A binder at this site must cover exposed hydrophobic side chains while satisfying the charged groups beside them, including long, flexible arginines. The target is a ferrous iron transporter FeoA-like domain-containing protein from Bacillota, and the binder is a nanobody. All structures and binding effects here are computed, not measured, and reflect how a structure prediction model judges the interface.

Target sequence: MVLTDLRQGQKAVITNLAITNEVVKQRLLHMGMHEGEKICVKCVMPFGGPVMVEVDGQYICLRRKEAACIGVR

Starting nanobody: EVQLVESGGGVVQPGGSLRLSCAASGFTYSADFMYWYRQAAGIERELIASINIDGRAAYVDSVKGRFTISRDNSENTMYLQMNSLRAEDTGLYYCAAFYDYDYDYAMYWGQGTLVTVSS

The predicted pose of the binder on its target:
Amino acid sequence: MVLTDLRQGQKAVITNLAITNEVVKQRLLHMGMHEGEKICVKCVMPFGGPVMVEVDGQYICLRRKEAACIGVR
Amino acid sequence: EVQLVESGGGVVQPGGSLRLSCAASGFTYSADFMYWYRQAAGIERELIASINIDGRAAYVDSVKGRFTISRDNSENTMYLQMNSLRAEDTGLYYCAAFYDYDYDYAMYWGQGTLVTVSS
Repeated sequence: MVLTDLRQGQKAVITNLAITNEVVKQRLLHMGMHEGEKICVKCVMPFGGPVMVEVDGQYICLRRKEAACIGVR
Repeated sequence: EVQLVESGGGVVQPGGSLRLSCAASGFTYSADFMYWYRQAAGIERELIASINIDGRAAYVDSVKGRFTISRDNSENTMYLQMNSLRAEDTGLYYCAAFYDYDYDYAMYWGQGTLVTVSS
């Protein structure tokens, strides 16, 4: 299951970051997007806009294409 | 230095109108999406309106028909026309912009402009 399968308000645990762009991946890791972290979808922006999530009290804004590469359970 | 600066907030009677502006400076291109959020005391920020680069807008039900979001890409500015204001519209209004360009995509936030609706 990937992060984009979740609805607004849903919580899950990050299982992997299958992000091919290494710069983007390292930015997300630096912001706290680690395997095993609890994640909550706070807002799904309309018109193909970004997904805002909360991890460890931090709000993180993700492109949908990057969010689709984040495995969750 | 990149920044978003909101303006146009103030005190208004119920049923009144205000027009908020959000000026984006220091960016080399137009935002892919722009948003208005509001925050009432003691609660989390809530998205109230969004607009994409093509000018397509979406609204939450509580403001639909009363608020109009628009943008001027040549001036890198977004607006929120607020009509028929109610006491529950009181709060701090934030501009947000999402720049979806290559490796450095990010959401940027303004500092907010206060709107008070009271008799």

Numbering runs sequentially along each chain, not by an antibody scheme. Residues belong to the nanobody unless identified as the target's, and the incumbent is the best design so far.

Round 1 combines R56Q, F98M and D100W. R56 in CDR2 lies against target F47; in CDR3, F98 covers target P50 and C61, and D100 forms a salt bridge with target R63. The variant ranks worse than the start and cannot be placed reliably. Losing the ring or the charge pair may matter, but the effects are inseparable.

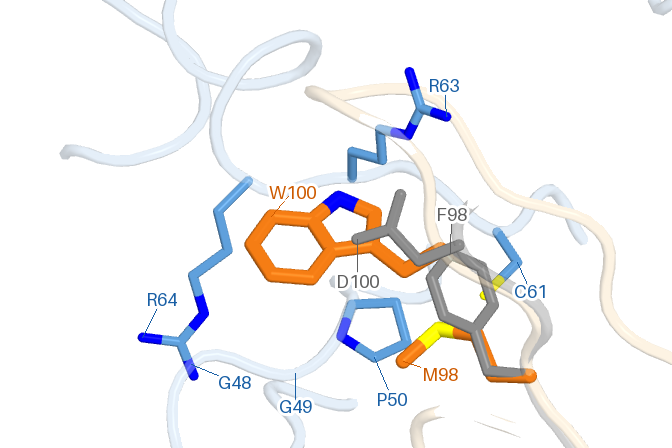
F98M and D100W overlaid on the earlier pose near target P50, C61 and R63, with old side chains gray, new ones orange and target residues blue. Only one of the repeated predictions is pictured each time, with dashes for its possible hydrogen bonds; the text counts only contacts that most of the models share.

Round 2 tries S50R, F98V and D104I. S50 touches target P46, F98 meets target P50 and C61, and D104 grazes target R27. The predicted effect is negative, and the binding geometry is uncertain. Arginine might crowd a small space, or valine might cover too little.

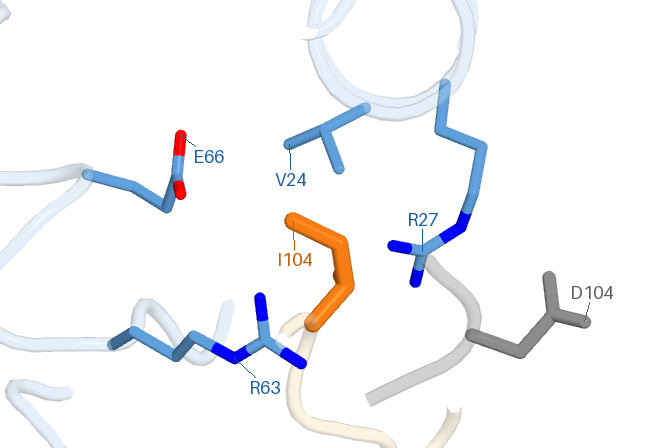
D104I overlaid on the earlier pose near target R27 and R63.

Round 3 makes F33N in CDR1, replacing a ring that rests on target F47 and G49. The mutation is predicted to be roughly neutral, and the start remains the incumbent. N33 hydrogen-bonds to the backbone of target F47, perhaps offsetting the lost packing.

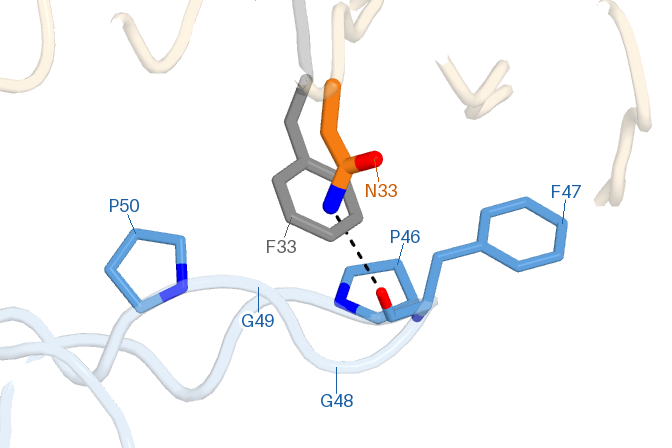
F33N beside target F47 and G49.

Round 4 pairs Y103L with Y105W. Y103 touches target V23, while Y105 sits among target V24, L62, R63 and E66, its backbone bonded to target R27. The pair ranks better and becomes the incumbent. L103 makes only glancing contact, but W105 adds packing against target R27, L28 and M31 and a hydrogen bond to the backbone of target C61. The larger ring may contribute, though neither mutation is tested alone.

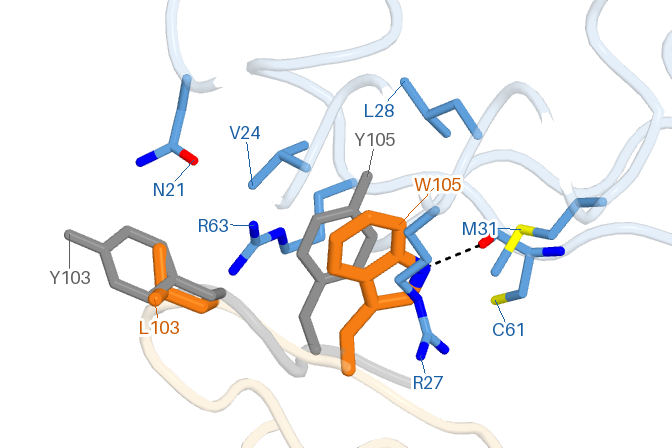
Y105W and Y103L near target V24, R27, L28 and M31.

Round 5 brings A58Y, L103D and W105S. A58 touches target P46 and F47, L103 skims the surface near target V24, and W105 spans target R27, L28 and R63. This is a far poorer predicted binder, with no dependable placement. Removing the broad ring plausibly leaves hydrophobic surface uncovered, although the other mutations may share the cost.

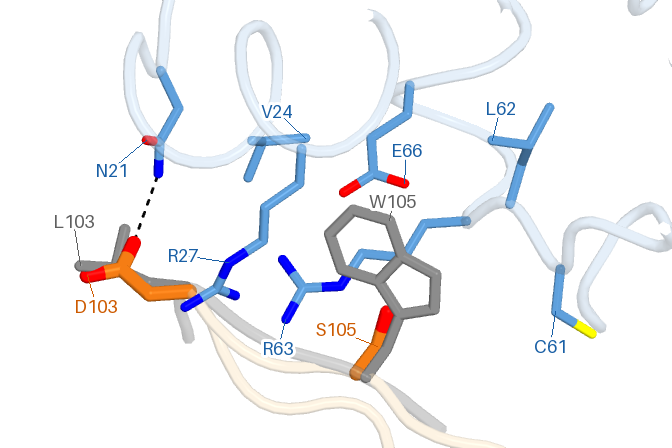
W105S and L103D near target V24, R27 and R63.

Round 6 tests N52F and Y101W. N52 has no consistent partner, and Y101 bonds through its backbone to target R63. The variant ranks far worse, and its orientation is unresolved. Added bulk is a possible cause, but no contacts show it.

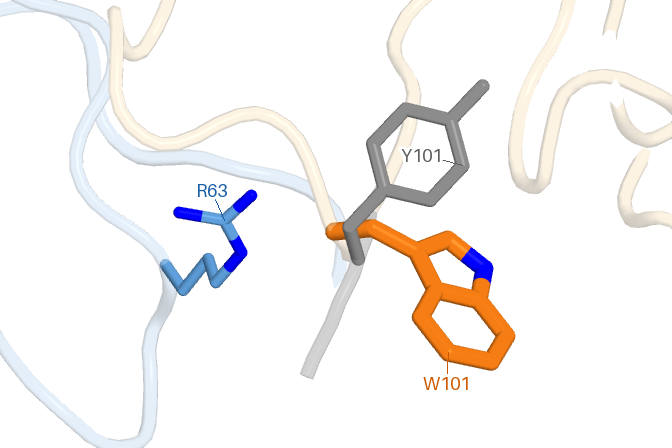
Y101W beside target R63.

Round 7 changes the unengaged N52 alone, with N52T. The predicted effect is strongly positive, and T52 joins the incumbent. It nestles against target F47, suggesting that threonine's short, branched side chain presents nonpolar surface at a suitable distance from the ring.

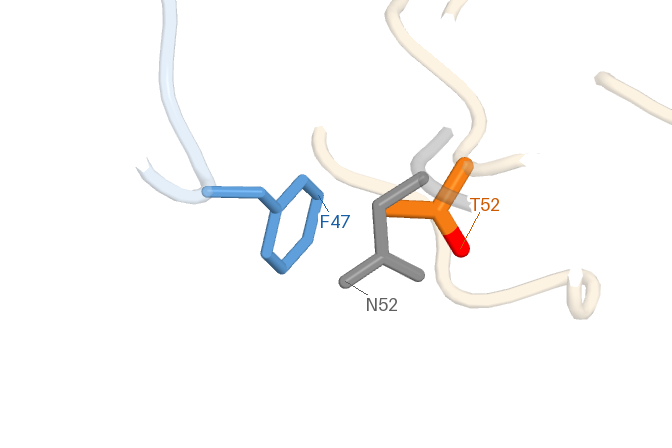
N52T beside target F47.

Round 8 introduces D104P where the incumbent's aspartate now forms a salt bridge with target R27. This is expected to hurt greatly, and no reliable complex emerges. Proline both removes the arginine's polar partner and restricts the backbone, so it may distort CDR3.

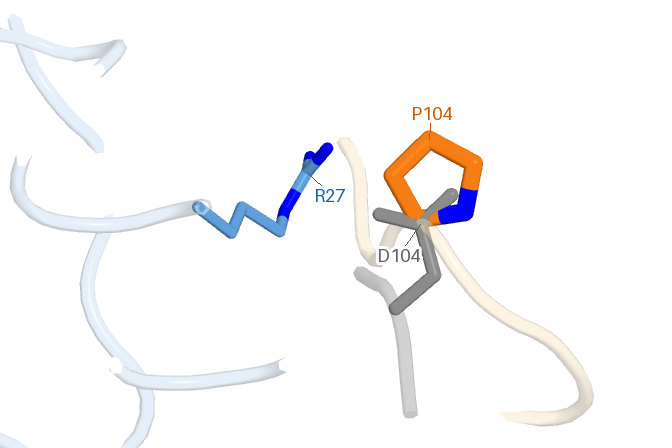
D104P overlaid on the earlier pose beside target R27.

Round 9 combines Y35W and D102W. Y35 leans on target M45, and the D102 backbone bonds to target R63. The pair is predicted to be very harmful. Both contacts survive, but F33, S50 and M107 lose their packing against target F47, P46 and M45, respectively. The bulky rings may shift the whole fit.

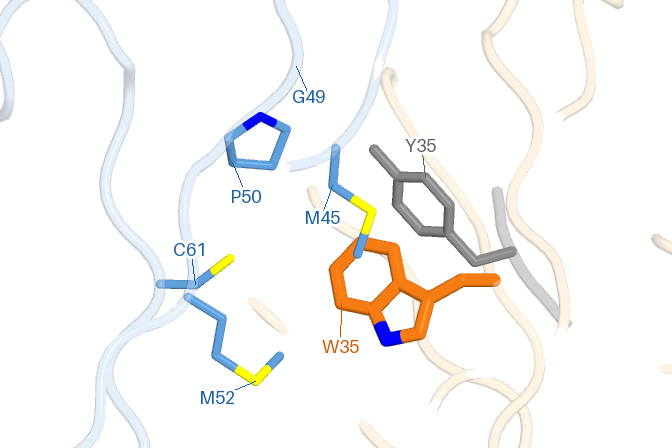
Y35W near target M45, P50 and M52.

Round 10 makes A58Y, Y101S and W105Y. A58 meets target P46 and F47, Y101 bonds to target R63, and W105 reaches target V24, L28 and C61. The result ranks far worse. Positions 58 and 101 keep their contacts, but Y105 loses those partners and bonds to target E66, while D104 loses its salt bridge. CDR3 seems to sit differently, though no single mutation can be blamed.

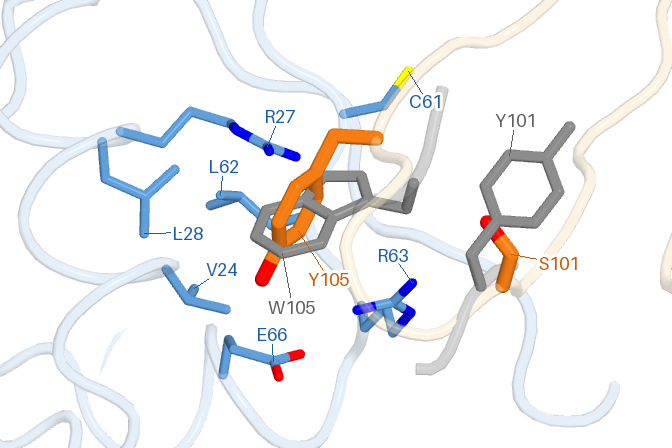
W105Y and Y101S near target R27, R63 and E66.

Round 11 pairs L103S with M107I. L103 now contacts target V23, and M107 lies across target M45 and C61. The predicted effect is strongly negative. S103 exchanges its packing for a backbone bond to target R27, and I107 trades target M45 for target M52. Either change could weaken the hydrophobic fit.

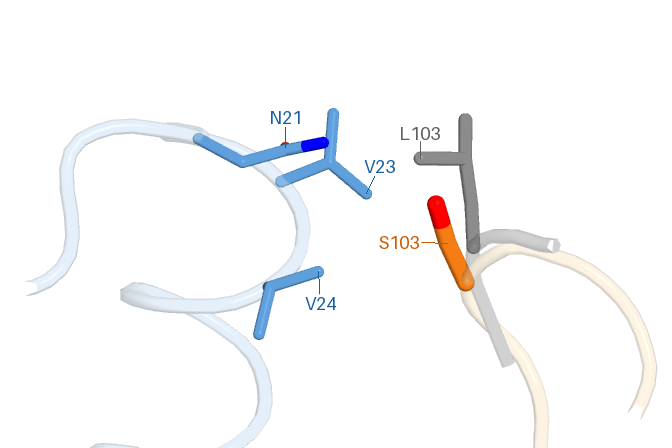
L103S near target N21, V23 and V24.

Round 12 tries D104G and W105Y, altering the salt bridge to target R27 and the ring that reaches target L28. The variant is a far poorer predicted binder. G104 only brushes target R63, Y105 lacks tryptophan's hydrogen bonds, and D102 loses its backbone bond to target R63. The loop may have too few polar anchors left.

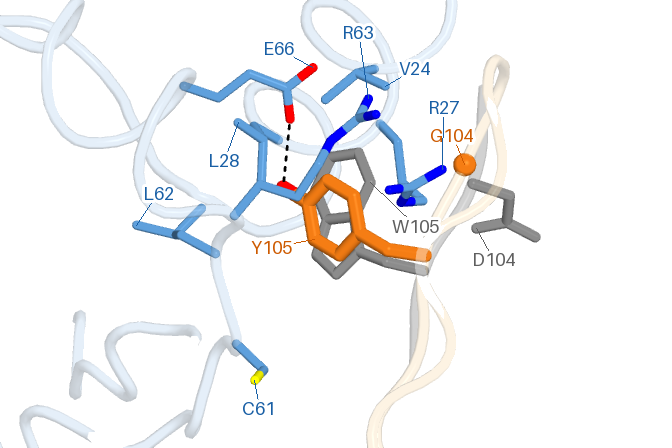
W105Y and D104G near target R27, L28 and R63.

Round 13 combines F33Y, F98W and M107D. F33 covers target F47, G49 and P50; F98 meets target P50 and R63; M107 touches target M45 and C61. Together they rank far worse. Y33 gains hydrogen bonds to the target backbone and W98 adds target C61, but D107 hardly engages. A charge probably suits this nonpolar patch poorly, and the larger rings may also cost something.

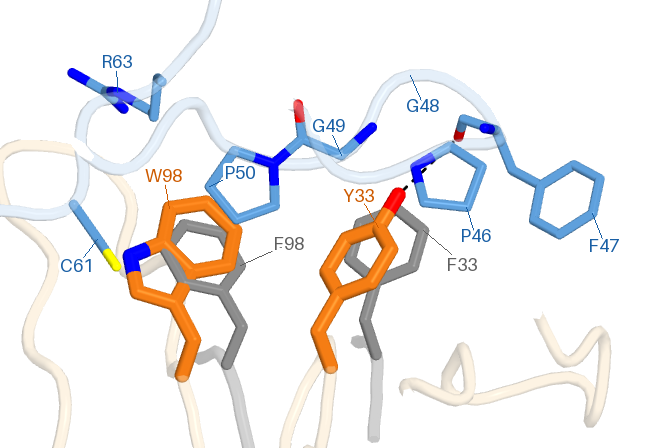
F33Y and F98W near target F47, G49, P50 and C61.

Round 14 isolates F98W, at the ring touching target P50 and R63. Alone, it is predicted to be very harmful. W98 adds target C61, but W105 rearranges and loses its bond to target R27, and framework E44 loses its bond to target Y59. Extra bulk here apparently disturbs contacts elsewhere.

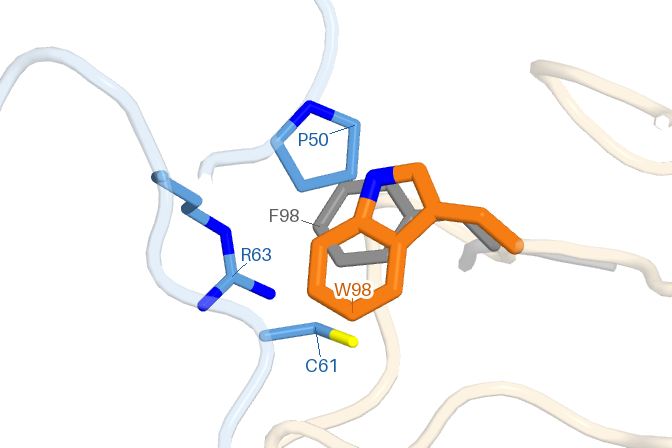
F98W among target P50, C61 and R63.

Round 15 applies F33L to the ring over target F47, G49 and P50. It ranks worse. L33 makes only faint contact, and E44 loses its links to target K42 and Y59. Leucine seems to offer neither phenylalanine's flat face nor asparagine's compensating hydrogen bond.

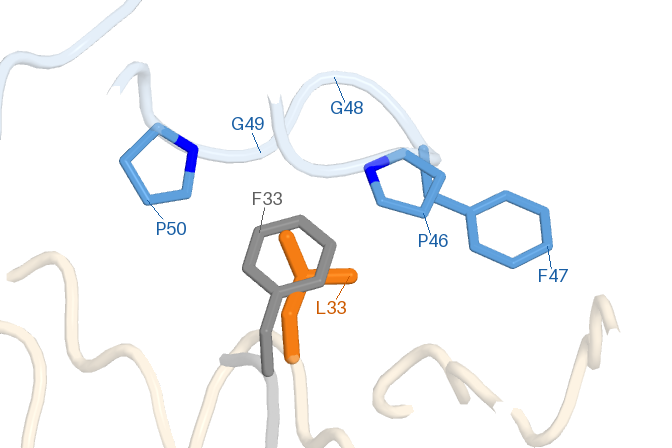
F33L beside target F47, G49 and P50.

Round 16 brings D102G, D104N and W105Y. The D102 backbone bonds to target R63, D104 pairs with target R27, and W105 bonds to target R27 and C61. The combination is expected to help and becomes the incumbent. G102 keeps the backbone bond, N104 and Y105 both hydrogen-bond to target R27, and Y105 retains the bond to target C61. The L103 backbone gains bonds to target N21 and R63, while Y101 loses its own. Glycine's flexibility may let the loop settle, which could explain why tyrosine fares differently than in rounds 10 and 12.

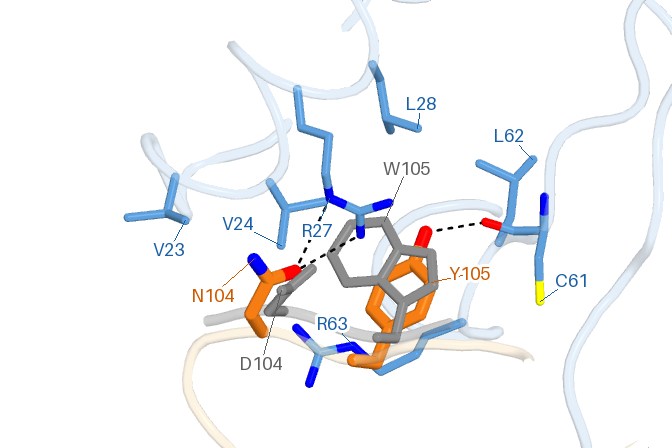
W105Y and D104N near target V24, R27 and C61.

Round 17 pairs S50G with D100E. S50 touches target P46, and D100 forms its salt bridge with target R63. The variant ranks far worse and has no trustworthy placement. Since glutamate preserves the charge, its extra length or the loss of serine's packing may be responsible.

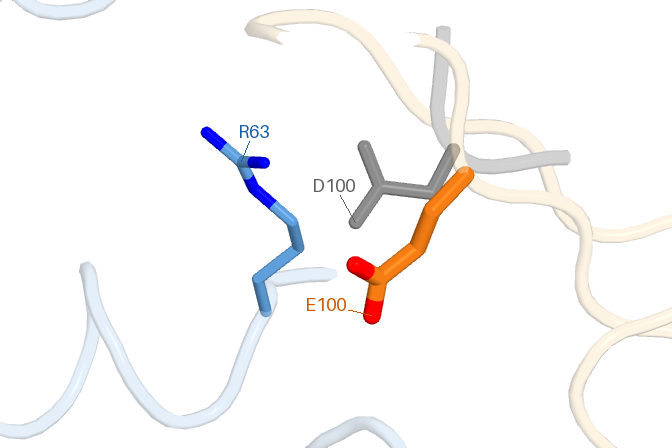
D100E beside target R63.

The best design overall comes from round 16 and ranks far better than the start, with a confidently predicted interface. It carries N52T, D102G, Y103L and D104N, with position 105 back at tyrosine.

Final nanobody: EVQLVESGGGVVQPGGSLRLSCAASGFTYSADFMYWYRQAAGIERELIASITIDGRAAYVDSVKGRFTISRDNSENTMYLQMNSLRAEDTGLYYCAAFYDYGLNYAMYWGQGTLVTVSS

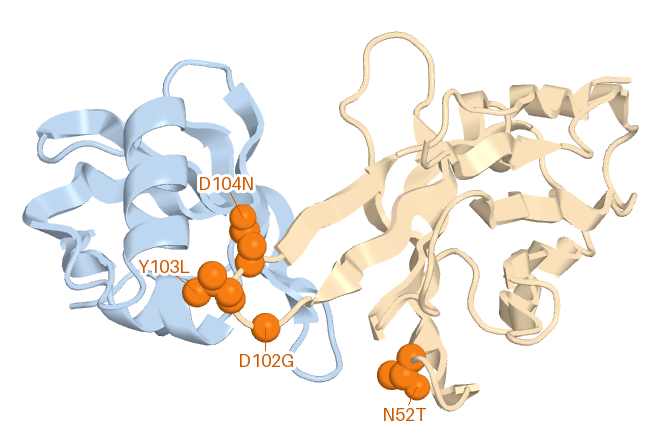
The final complex, with the target pale blue, the binder pale orange and side chains that differ from the start as orange spheres.

Along the target's hydrophobic stretch from M45 to P50, the predictions favor closely fitted side chains: aromatic F33, Y35 and F98, compact S50, T52 and A58, and flexible, nonpolar M107. Threonine at 52 has the clearest individual support, and position 33 accepts either phenylalanine or a hydrogen-bonding asparagine.

Around target R27 and R63, they favor a CDR3 that combines packing with hydrogen bonds: aspartate at 100, glycine at 102, leucine at 103, a polar acceptor at 104 and a large aromatic at 105. These preferences come mostly from combined mutations, and the choice between tyrosine and tryptophan at 105 appears to depend on its neighbors. The predictions argue directly against tryptophan at 98, proline at 104 and leucine at 33, and more tentatively against bulk at 35, 52 or 58, a small residue at 105 and a charge at 107.